# Editing a nanobody against RegA

The target was the photosynthetic apparatus regulatory protein RegA from Fundidesulfovibrio.

Target sequence, possibly a single domain: MQQEPIELLVVDDETPVRLSLAAYLEDEGFRVRTAESAEQAISSATEHPPVLAVVDLRLPGMDGASLILELAKRLPGMKFLIHTGSTKFSLSDDLKSAGLDDSQVFFKPVLDMGDMAAKILQLVQGPTR

Starting nanobody, numbered sequentially rather than by an antibody scheme: QVQLVESGGGSVQAGGSLRLSCAASGNTSSLYAMGWFRQGPGKEREGVASINTRSGRTYYTDSVKGRFTISQDNAKNTIYLQMNSLKPEDTAMYFCAGSSYGIRLLDYPRYIAYWGRGTQVTVSS

The two are predicted to dock like this:
């Protein structure tokens, strides 16, 4: 296992939320880039692929679910977490087929960000995937 | 999980002072913002003051600026609200709030994950 930090992309159009989540994850030892739109996220990820993206579903223009599907197509093996304020959200068949399950959905507000950090590590490092 | 417990409420005459405390317990390392909200008789809950627990930056609603001071003691996982020059309109149940997000809670209350049970402040004229 390389000792380089795990690279993450945080996608959220609410600047204070985006920056606070990025700061938390950097405190946990991750290297974090941010994007405020799906278009910015695609550009950043295709230029320098992150291992995992944390994606807010409500984004300007292309929504976060569509962003995940697009990135999964362009960058096979990339992992995702959903970070959403939509408490009625449930995973579509398309997202499940892309490899996401309910454990990858975090509803705002997250009670303990340590749960998010632990899930990231599980998805990118562990034998449980 | 985090539990928030307020103390220091009570009755005081107008012009007086009170100091509220909110002690956090449990997984307190996950709290990046804390603050005080209040709900007066027949009113909706409103923000009073908040603090980013990492940077120490503080924020206040206009009606309390210059009279109230929020502070923290990170060693004790506690925030305080020093309330000076109290007015009858400050009468309210005061609630401690906490968030795992290091944001301005007064502007983003939907990101509050934890609430205390409240402590009553009554200011008589």
């Amino acid at each position: 296992m390389q000792q380089e930090p795990i690279e993450l992309l945080v996608v959220d159009d609410e600047t204070p939320v985006r920056l606070s989540l990025a700061a938390y994850l950097e405190d946990e030892g991750f290297r974090v880039r941010t994007a405020e739109s799906a278009e910015q996220a695609i550009s950043s990820a295709t230029e320098h692929p992150p291992v995992l993206a944390v994606v807010d579903l409500r984004l300007p223009g292309m929504d976060g679910a569509s962003l995940i599907l697009e990135l999964a197509k362009r960058l096979p093996g990339m992992k995702f977490l959903i970070h959403t304020g939509s408490t009625k959200f449930s995973l579509s068949d398309d997202l499940k087929s892309a490899g996401l399950d309910d454990s990858q959905v975090f509803f705002k507000p997250v009670l303990d960000m340590g749960d998010m950090a632990a899930k990231i590590l599980q998805l990118v490092q562990g034998p449980t995937r | 999980q985090v539990q928030l417990v307020e103390s220091g409420g009570g009755s005081v005459q107008a012009g007086g002072s009170l100091r509220l405390s909110c002690a956090a317990s449990g997984n307190t390392s996950s709290l990046y913002a804390m603050g005080w909200f209040r709900q007066g008789p027949g009113k909706e809950r409103e923000g009073v003051a908040s603090i980013n627990t990492r940077s120490g930056r503080t924020y206040y609603t206009d009606s309390v600026k210059g009279r109230f001071t929020i502070s923290q003691d990170n060693a004790k996982n506690t925030i305080y609200l020093q309330m000076n020059s109290l007015k009858p309109e400050d009468t309210a149940m005061y609630f401690c709030a906490g968030s795992s997000y290091g944001i301005r809670l007064l502007d983003y209350p939907r990101y509050i994950a934890y609430w205390g049970r409240g402590t009553q402040v009554t200011v008589s004229s």

Every structure and binding effect described here was predicted by computation, not measured.

## CDR3 and the target loops

Trial 1 made two CDR3 edits, S to F at position 100 and R to Q at position 110. Binder S100 had hydrogen-bonded to the backbone of target V110, and binder R110 had formed a salt bridge with target E14. Predicted affinity was far lower than for the starting design, and no reliable binding pose emerged. Crowding by the ring or loss of the charge pair could have been responsible.

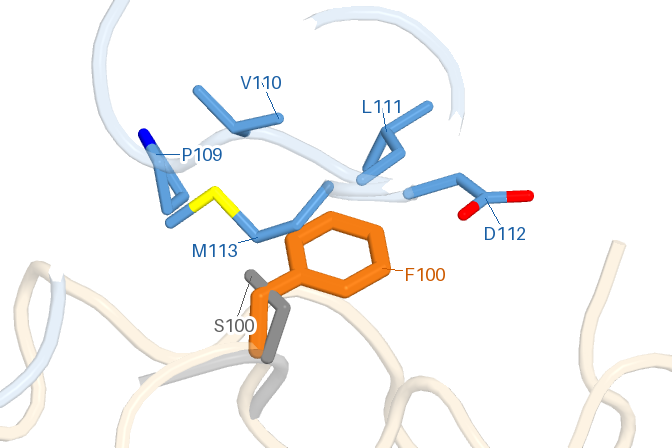
S to F at position 100, overlaid on the earlier pose, with the old side chain gray, the new one orange and target residues P109 to M113 blue. Each close-up shows one of several predicted models, with close polar atoms joined by dashes; the text follows the consensus of the predictions, so the two can differ.

Trial 2 changed I to Y at position 103 and Y to D at position 111. The isoleucine had rested on target P16, while the tyrosine had hydrogen-bonded to target E14 and K108 and lain against V17 and K108. The variant underperformed badly in silico and could not be placed with confidence. Aspartate may have been repelled by target E14, although the larger residue at 103 was also a suspect.

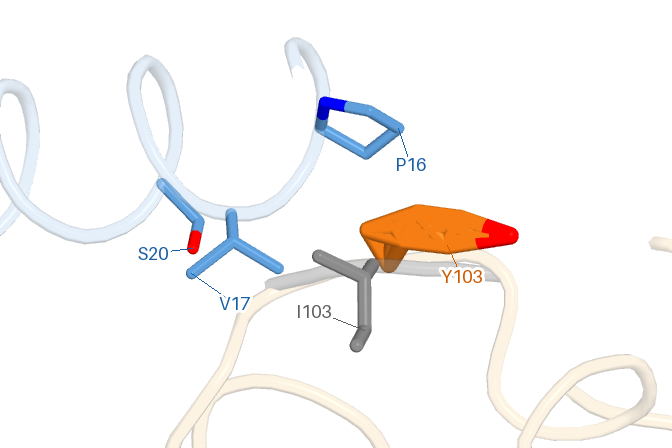
I to Y at position 103, overlaid on the earlier pose beside target P16, V17 and S20.

Trial 3 made a single edit, Y to S at position 101. This tyrosine had nestled among target V17, H83, P109, V110 and M113, hydrogen-bonding to H83 and the V110 backbone. Predicted affinity fell far lower, with no dependable pose. Serine kept a hydroxyl but was probably too short to reach the histidine or fill this largely nonpolar pocket.

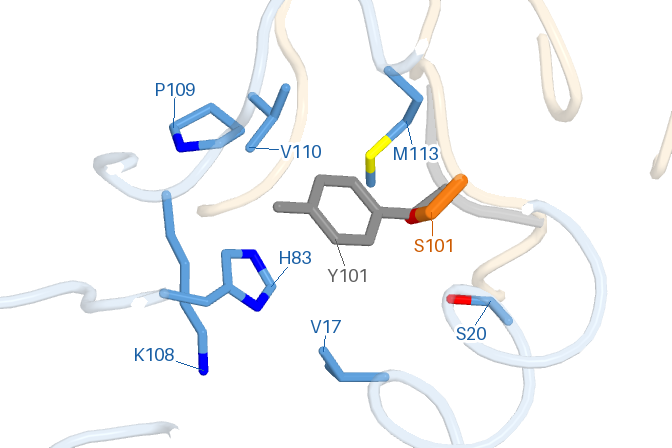
Y to S at position 101, overlaid on the earlier pose among target V17, H83, P109, V110 and M113.

Trial 4 combined Y to V at position 101 with Y to N at position 111, replacing the ring by target H83 and the ring by target K108. In silico, the pair greatly underperformed the starting design. No convincing complex formed, plausibly because neither smaller side chain could cover the surface around target V17 as the tyrosines had.

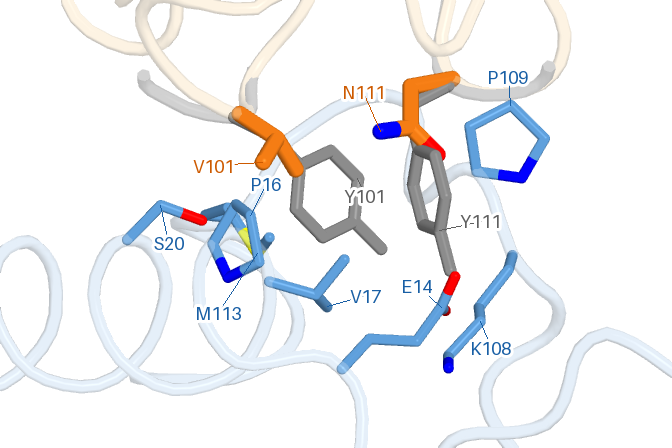
Y to V at position 101 and Y to N at position 111, overlaid on the earlier pose near target E14, V17, K108 and M113.

Trial 5 changed S to K at position 100 and P to E at position 109. The serine had bonded to the target V110 backbone, whereas the binder's proline had no persistent contact. The result was much lower predicted affinity and an uncertain pose. Lysine may not have fitted, and removing a rigid proline may have loosened CDR3.

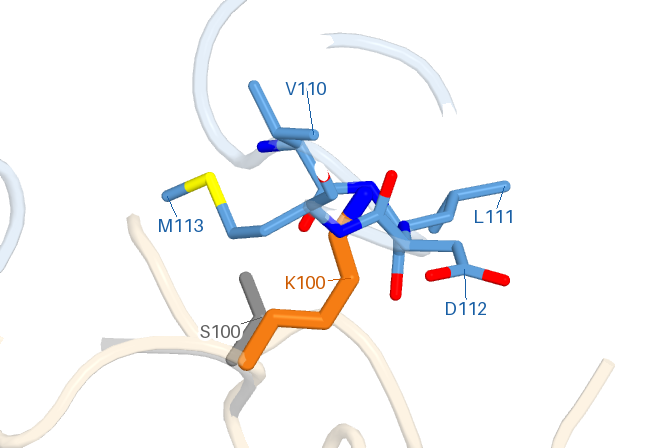
S to K at position 100, overlaid on the earlier pose beside target V110 to M113.

Trial 6 paired Y to R at position 101, in the pocket by target H83, with I to S at position 103, against target P16. This design underperformed by a wide margin in silico, and its placement was unresolved. Both edits put polar groups against mostly nonpolar surface, and burying arginine's charge would likely have been costly.

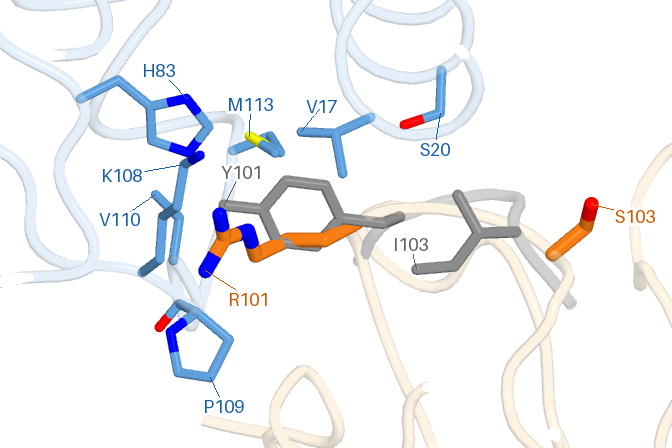
Y to R at position 101 and I to S at position 103, overlaid on the earlier pose near target V17, S20, H83 and M113.

Trial 7 changed I to H at position 103 and A to Q at position 113. The old side chains had touched target P16 and L111, respectively. Predicted affinity was far lower, and no trustworthy contacts could be read. Proline and leucine side chains offer no hydrogen-bond partners, so either polar replacement may have been poorly matched.

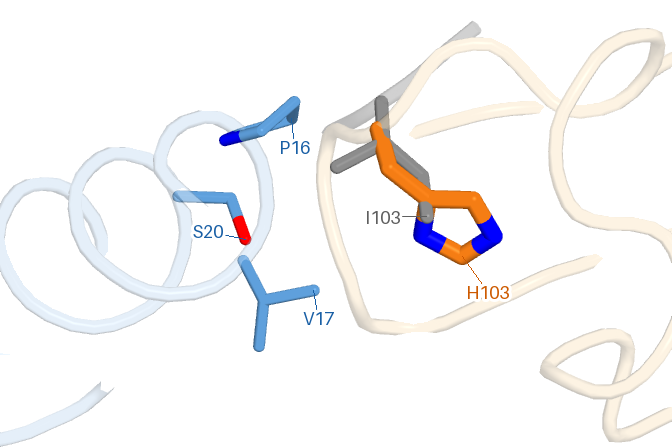
I to H at position 103, overlaid on the earlier pose beside target P16, V17 and S20.

## CDR1, CDR3 and the target helix

Trial 8 introduced N to Q at position 27 and I to Y at position 103. The CDR1 asparagine had hydrogen-bonded to target D112, and the isoleucine had leaned on target P16. The variant strongly underperformed in silico, without a settled pose. Sharing binder Y103 with trial 2 suggested that a ring fitted poorly against the helix, but neither trial isolated that edit.

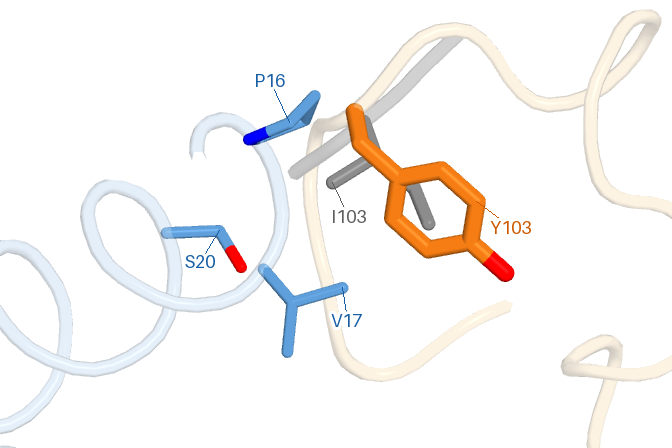
I to Y at position 103, laid onto the earlier pose with target P16, V17 and S20.

Trial 9 made the edit S to K at position 100 alone, replacing the serine bonded to the target V110 backbone. Predicted affinity was again far lower than at the start, and the pose was unreliable. Lysine was thus enough to cause a large loss without the proline edit of trial 5. A long, charged side chain probably had no room so near the target's main chain.

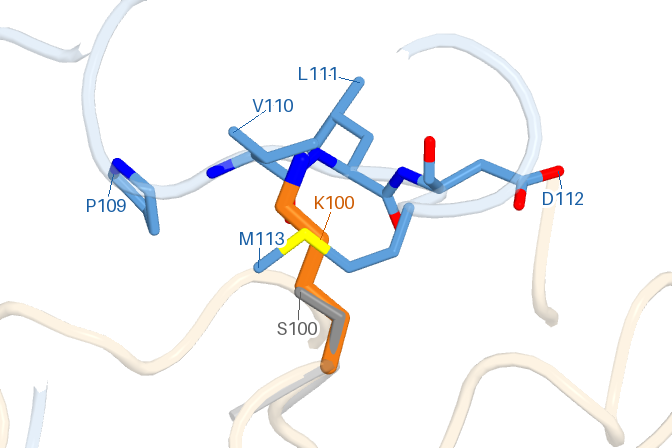
S to K at position 100, laid onto the earlier pose with target P109 to M113.

Trial 10 changed Y to D at position 32 and G to Y at position 102. The tyrosine had lain against target Y24 and hydrogen-bonded to target D27, while the glycine had only grazed target S20. In silico the design underperformed severely, yielding no credible pose. Repulsion between the aspartates was one possible cause, and a ring crowding the helix was another.

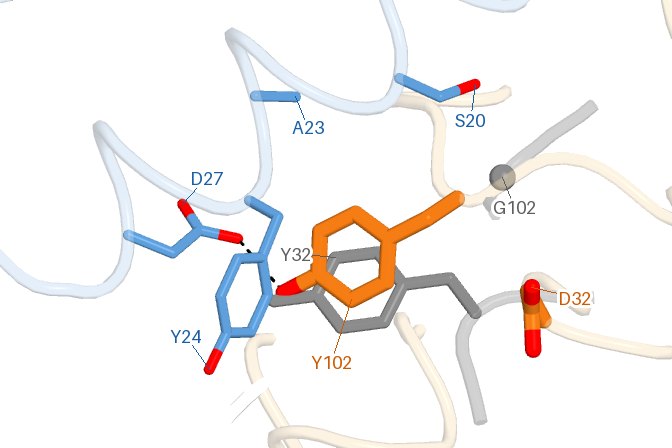
G to Y at position 102 and Y to D at position 32, with target S20, A23, Y24 and D27.

Trial 11 changed Y to R at position 32 and S to T at position 55. The tyrosine had contacted target Y24 and D27, and the CDR2 serine had no lasting contact. Predicted affinity was higher than for the starting design, and both edits were carried forward. Binder R32 still lay against target Y24 and now formed a salt bridge with D27, while binder T55 made no regular contact. Charge pairing was the likelier explanation, although the edits were not tested apart.

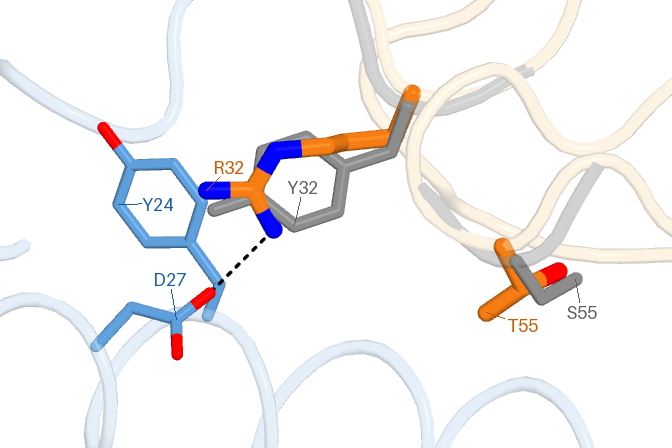
Y to R at position 32 and S to T at position 55, with target Y24 and D27.

## Around target L111 and P16

Trial 12 made one edit, Y to R at position 114. The tyrosine had sat against target L111 and hydrogen-bonded to its backbone. The variant greatly underperformed the best design so far in silico. Its pose was not dependable, but a flexible, charged side chain was presumably a poor substitute for a flat ring against leucine.

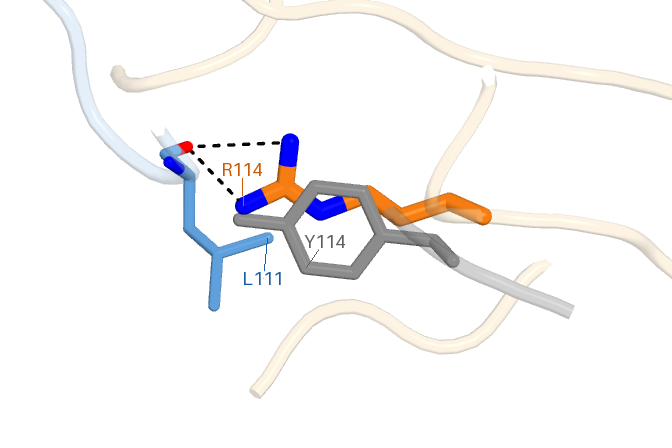
Y to R at position 114, with target L111.

Trial 13 combined S to D at position 100 with Y to K at position 114. The old residues had bonded to the backbone of target V110 and L111, respectively, and the ring had also covered L111. Predicted affinity came out much lower, with no clear binding arrangement. Either new charge may have been unwelcome on this mostly nonpolar loop, and the aspartate would also have been near target D112.

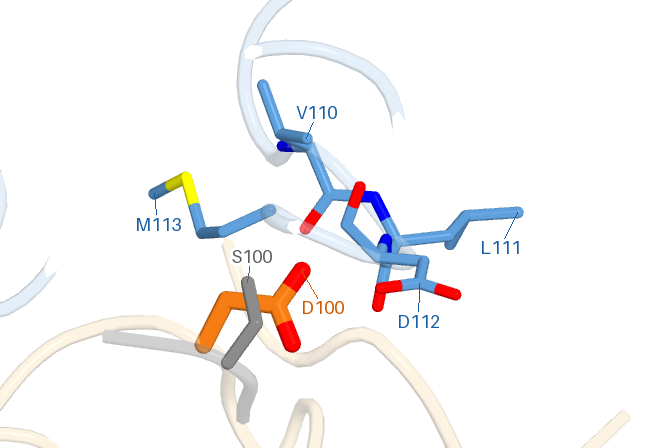
S to D at position 100, overlaid on the earlier pose beside target V110 to M113.

Trial 14 changed I to L at position 103, where isoleucine had touched target P16. The variant outperformed the best design so far in silico, and the edit was kept. Leucine reached target V17 and S20 as well as P16. Nearby, binder S100 traded its hydrogen bond to the target V110 backbone for one to the L111 backbone and settled against M113. Branching farther from the main chain probably let leucine spread the same nonpolar bulk more snugly over the helix.

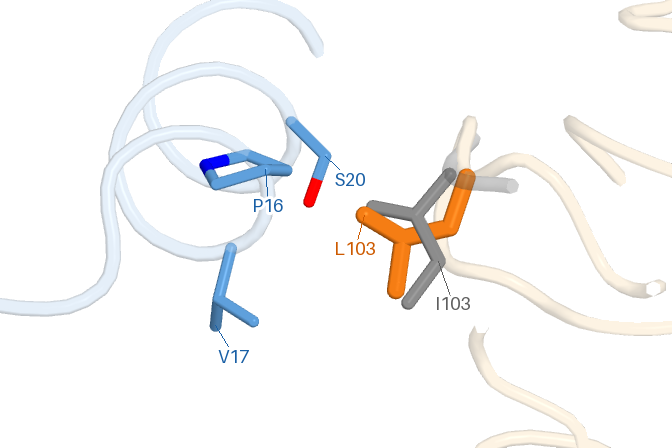
I to L at position 103, with target P16, V17 and S20.

## The three CDRs across helix and loop

Trial 15 changed R to I at position 54 and S to N at position 100. In the best design so far, binder R54 lay against target D27 in a salt bridge, and binder S100 touched target M113 and bonded to the L111 and M113 backbone. Predicted affinity was far lower, and the complex was poorly defined. The lost charge pair, the larger residue at 100, or both could have explained this.

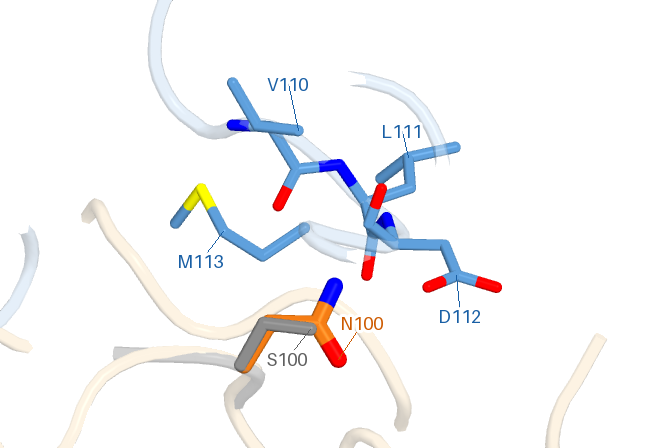
S to N at position 100, overlaid on the earlier pose beside target V110 to M113.

Trial 16 paired R to E at position 110 with Y to F at position 114. The arginine had formed a salt bridge with target E14, and the tyrosine had rested on target L111 and bonded to its backbone. The pair gave higher predicted affinity, and both edits were retained. Binder E110 only brushed target P109, and binder F114 stayed against L111 without the hydrogen bond. Elsewhere, binder S30 gained contact with target Y24, and binder S100 lost its bond to the L111 backbone. These contacts did not readily explain the gain, but suggested that the old salt bridge and hydroxyl were dispensable.

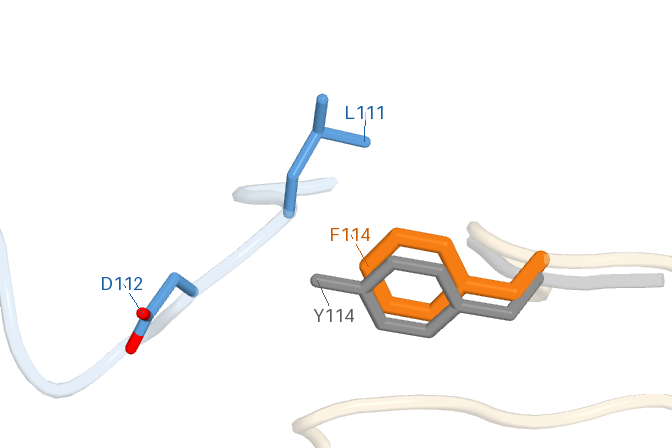
Y to F at position 114, with target L111 and D112.

Trial 17 changed G to H at position 102 and L to V at position 103. The glycine had skimmed target S20, and the leucine had covered target P16, V17 and S20. In silico the variant heavily underperformed the best design so far, leaving no reliable pose. As in trial 10, a ring at 102 may have collided with the helix, and valine may also have lacked leucine's reach.

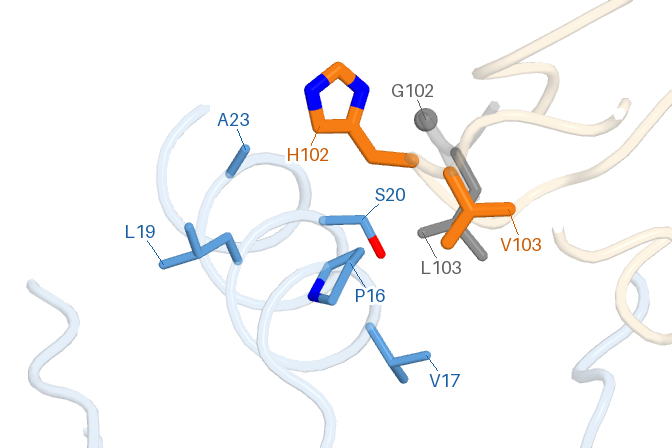
L to V at position 103 and G to H at position 102, overlaid on the earlier pose near target P16, V17, L19, S20 and A23.

Trial 18 changed S to G at position 100 and F to Y at position 114. The serine had touched target M113 and bonded to its backbone, and the phenylalanine had lain on target L111. Predicted affinity was lower, so neither edit was kept. Binder G100 made only glancing contact with target Y24 and M113, while binder Y114 regained the bond to the L111 backbone. Binder S30 lost its contact with target Y24 and its hydrogen bond to D112. Glycine probably fitted where larger residues had not but supplied little grip, although the restored tyrosine may have shared the blame.

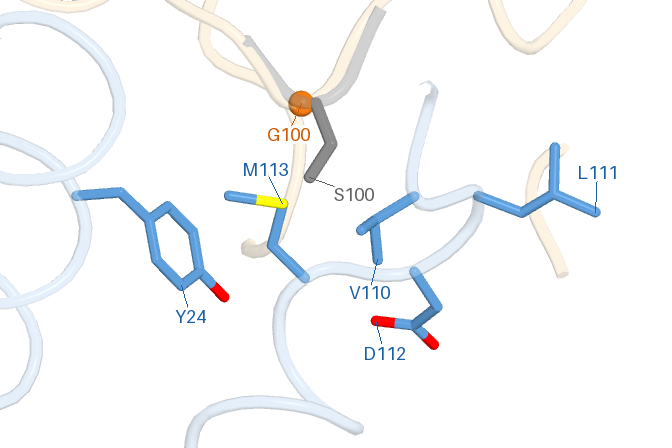
S to G at position 100, with target Y24 and V110 to M113.

## The whole interface

The best design overall came from trial 16 and carried R32, T55, L103, E110 and F114. Its predicted affinity was far higher than that of the starting design, and its interface was modelled with confidence.

Final sequence: QVQLVESGGGSVQAGGSLRLSCAASGNTSSLRAMGWFRQGPGKEREGVASINTRTGRTYYTDSVKGRFTISQDNAKNTIYLQMNSLKPEDTAMYFCAGSSYGLRLLDYPEYIAFWGRGTQVTVSS

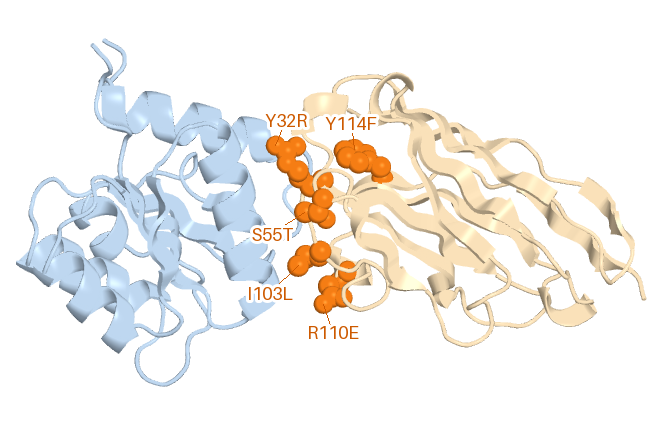
The final complex, with the target pale blue, the binder pale orange and the side chains that differ from the start as orange spheres.

The predictions favored a nonpolar CDR3 surface closely fitted to the target. Single edits gave the clearest support for tyrosine at binder position 101 in the pocket by target H83, for leucine at 103 against target P16, V17 and S20, and for a ring rather than arginine at 114 on target L111. Serine at 100 appeared to suit the tight space beside the target backbone. On the weaker evidence of paired edits, the predictions also favored keeping binder G102 and A113 small and Y111 aromatic against target V17, K108 and P109.

Around that core, the favored design met target D27 with arginines at 32 and 54, and target D112 with hydrogen bonds from binder N27 and S30. It did not need a salt bridge from position 110. The predictions argued against bulk or charge at 100 and against removing the ring at 101 or 114. Less directly, they disfavored rings at 102, polar or aromatic residues at 103, and aspartate at 32 or 111, where it would face the target's own acidic side chains.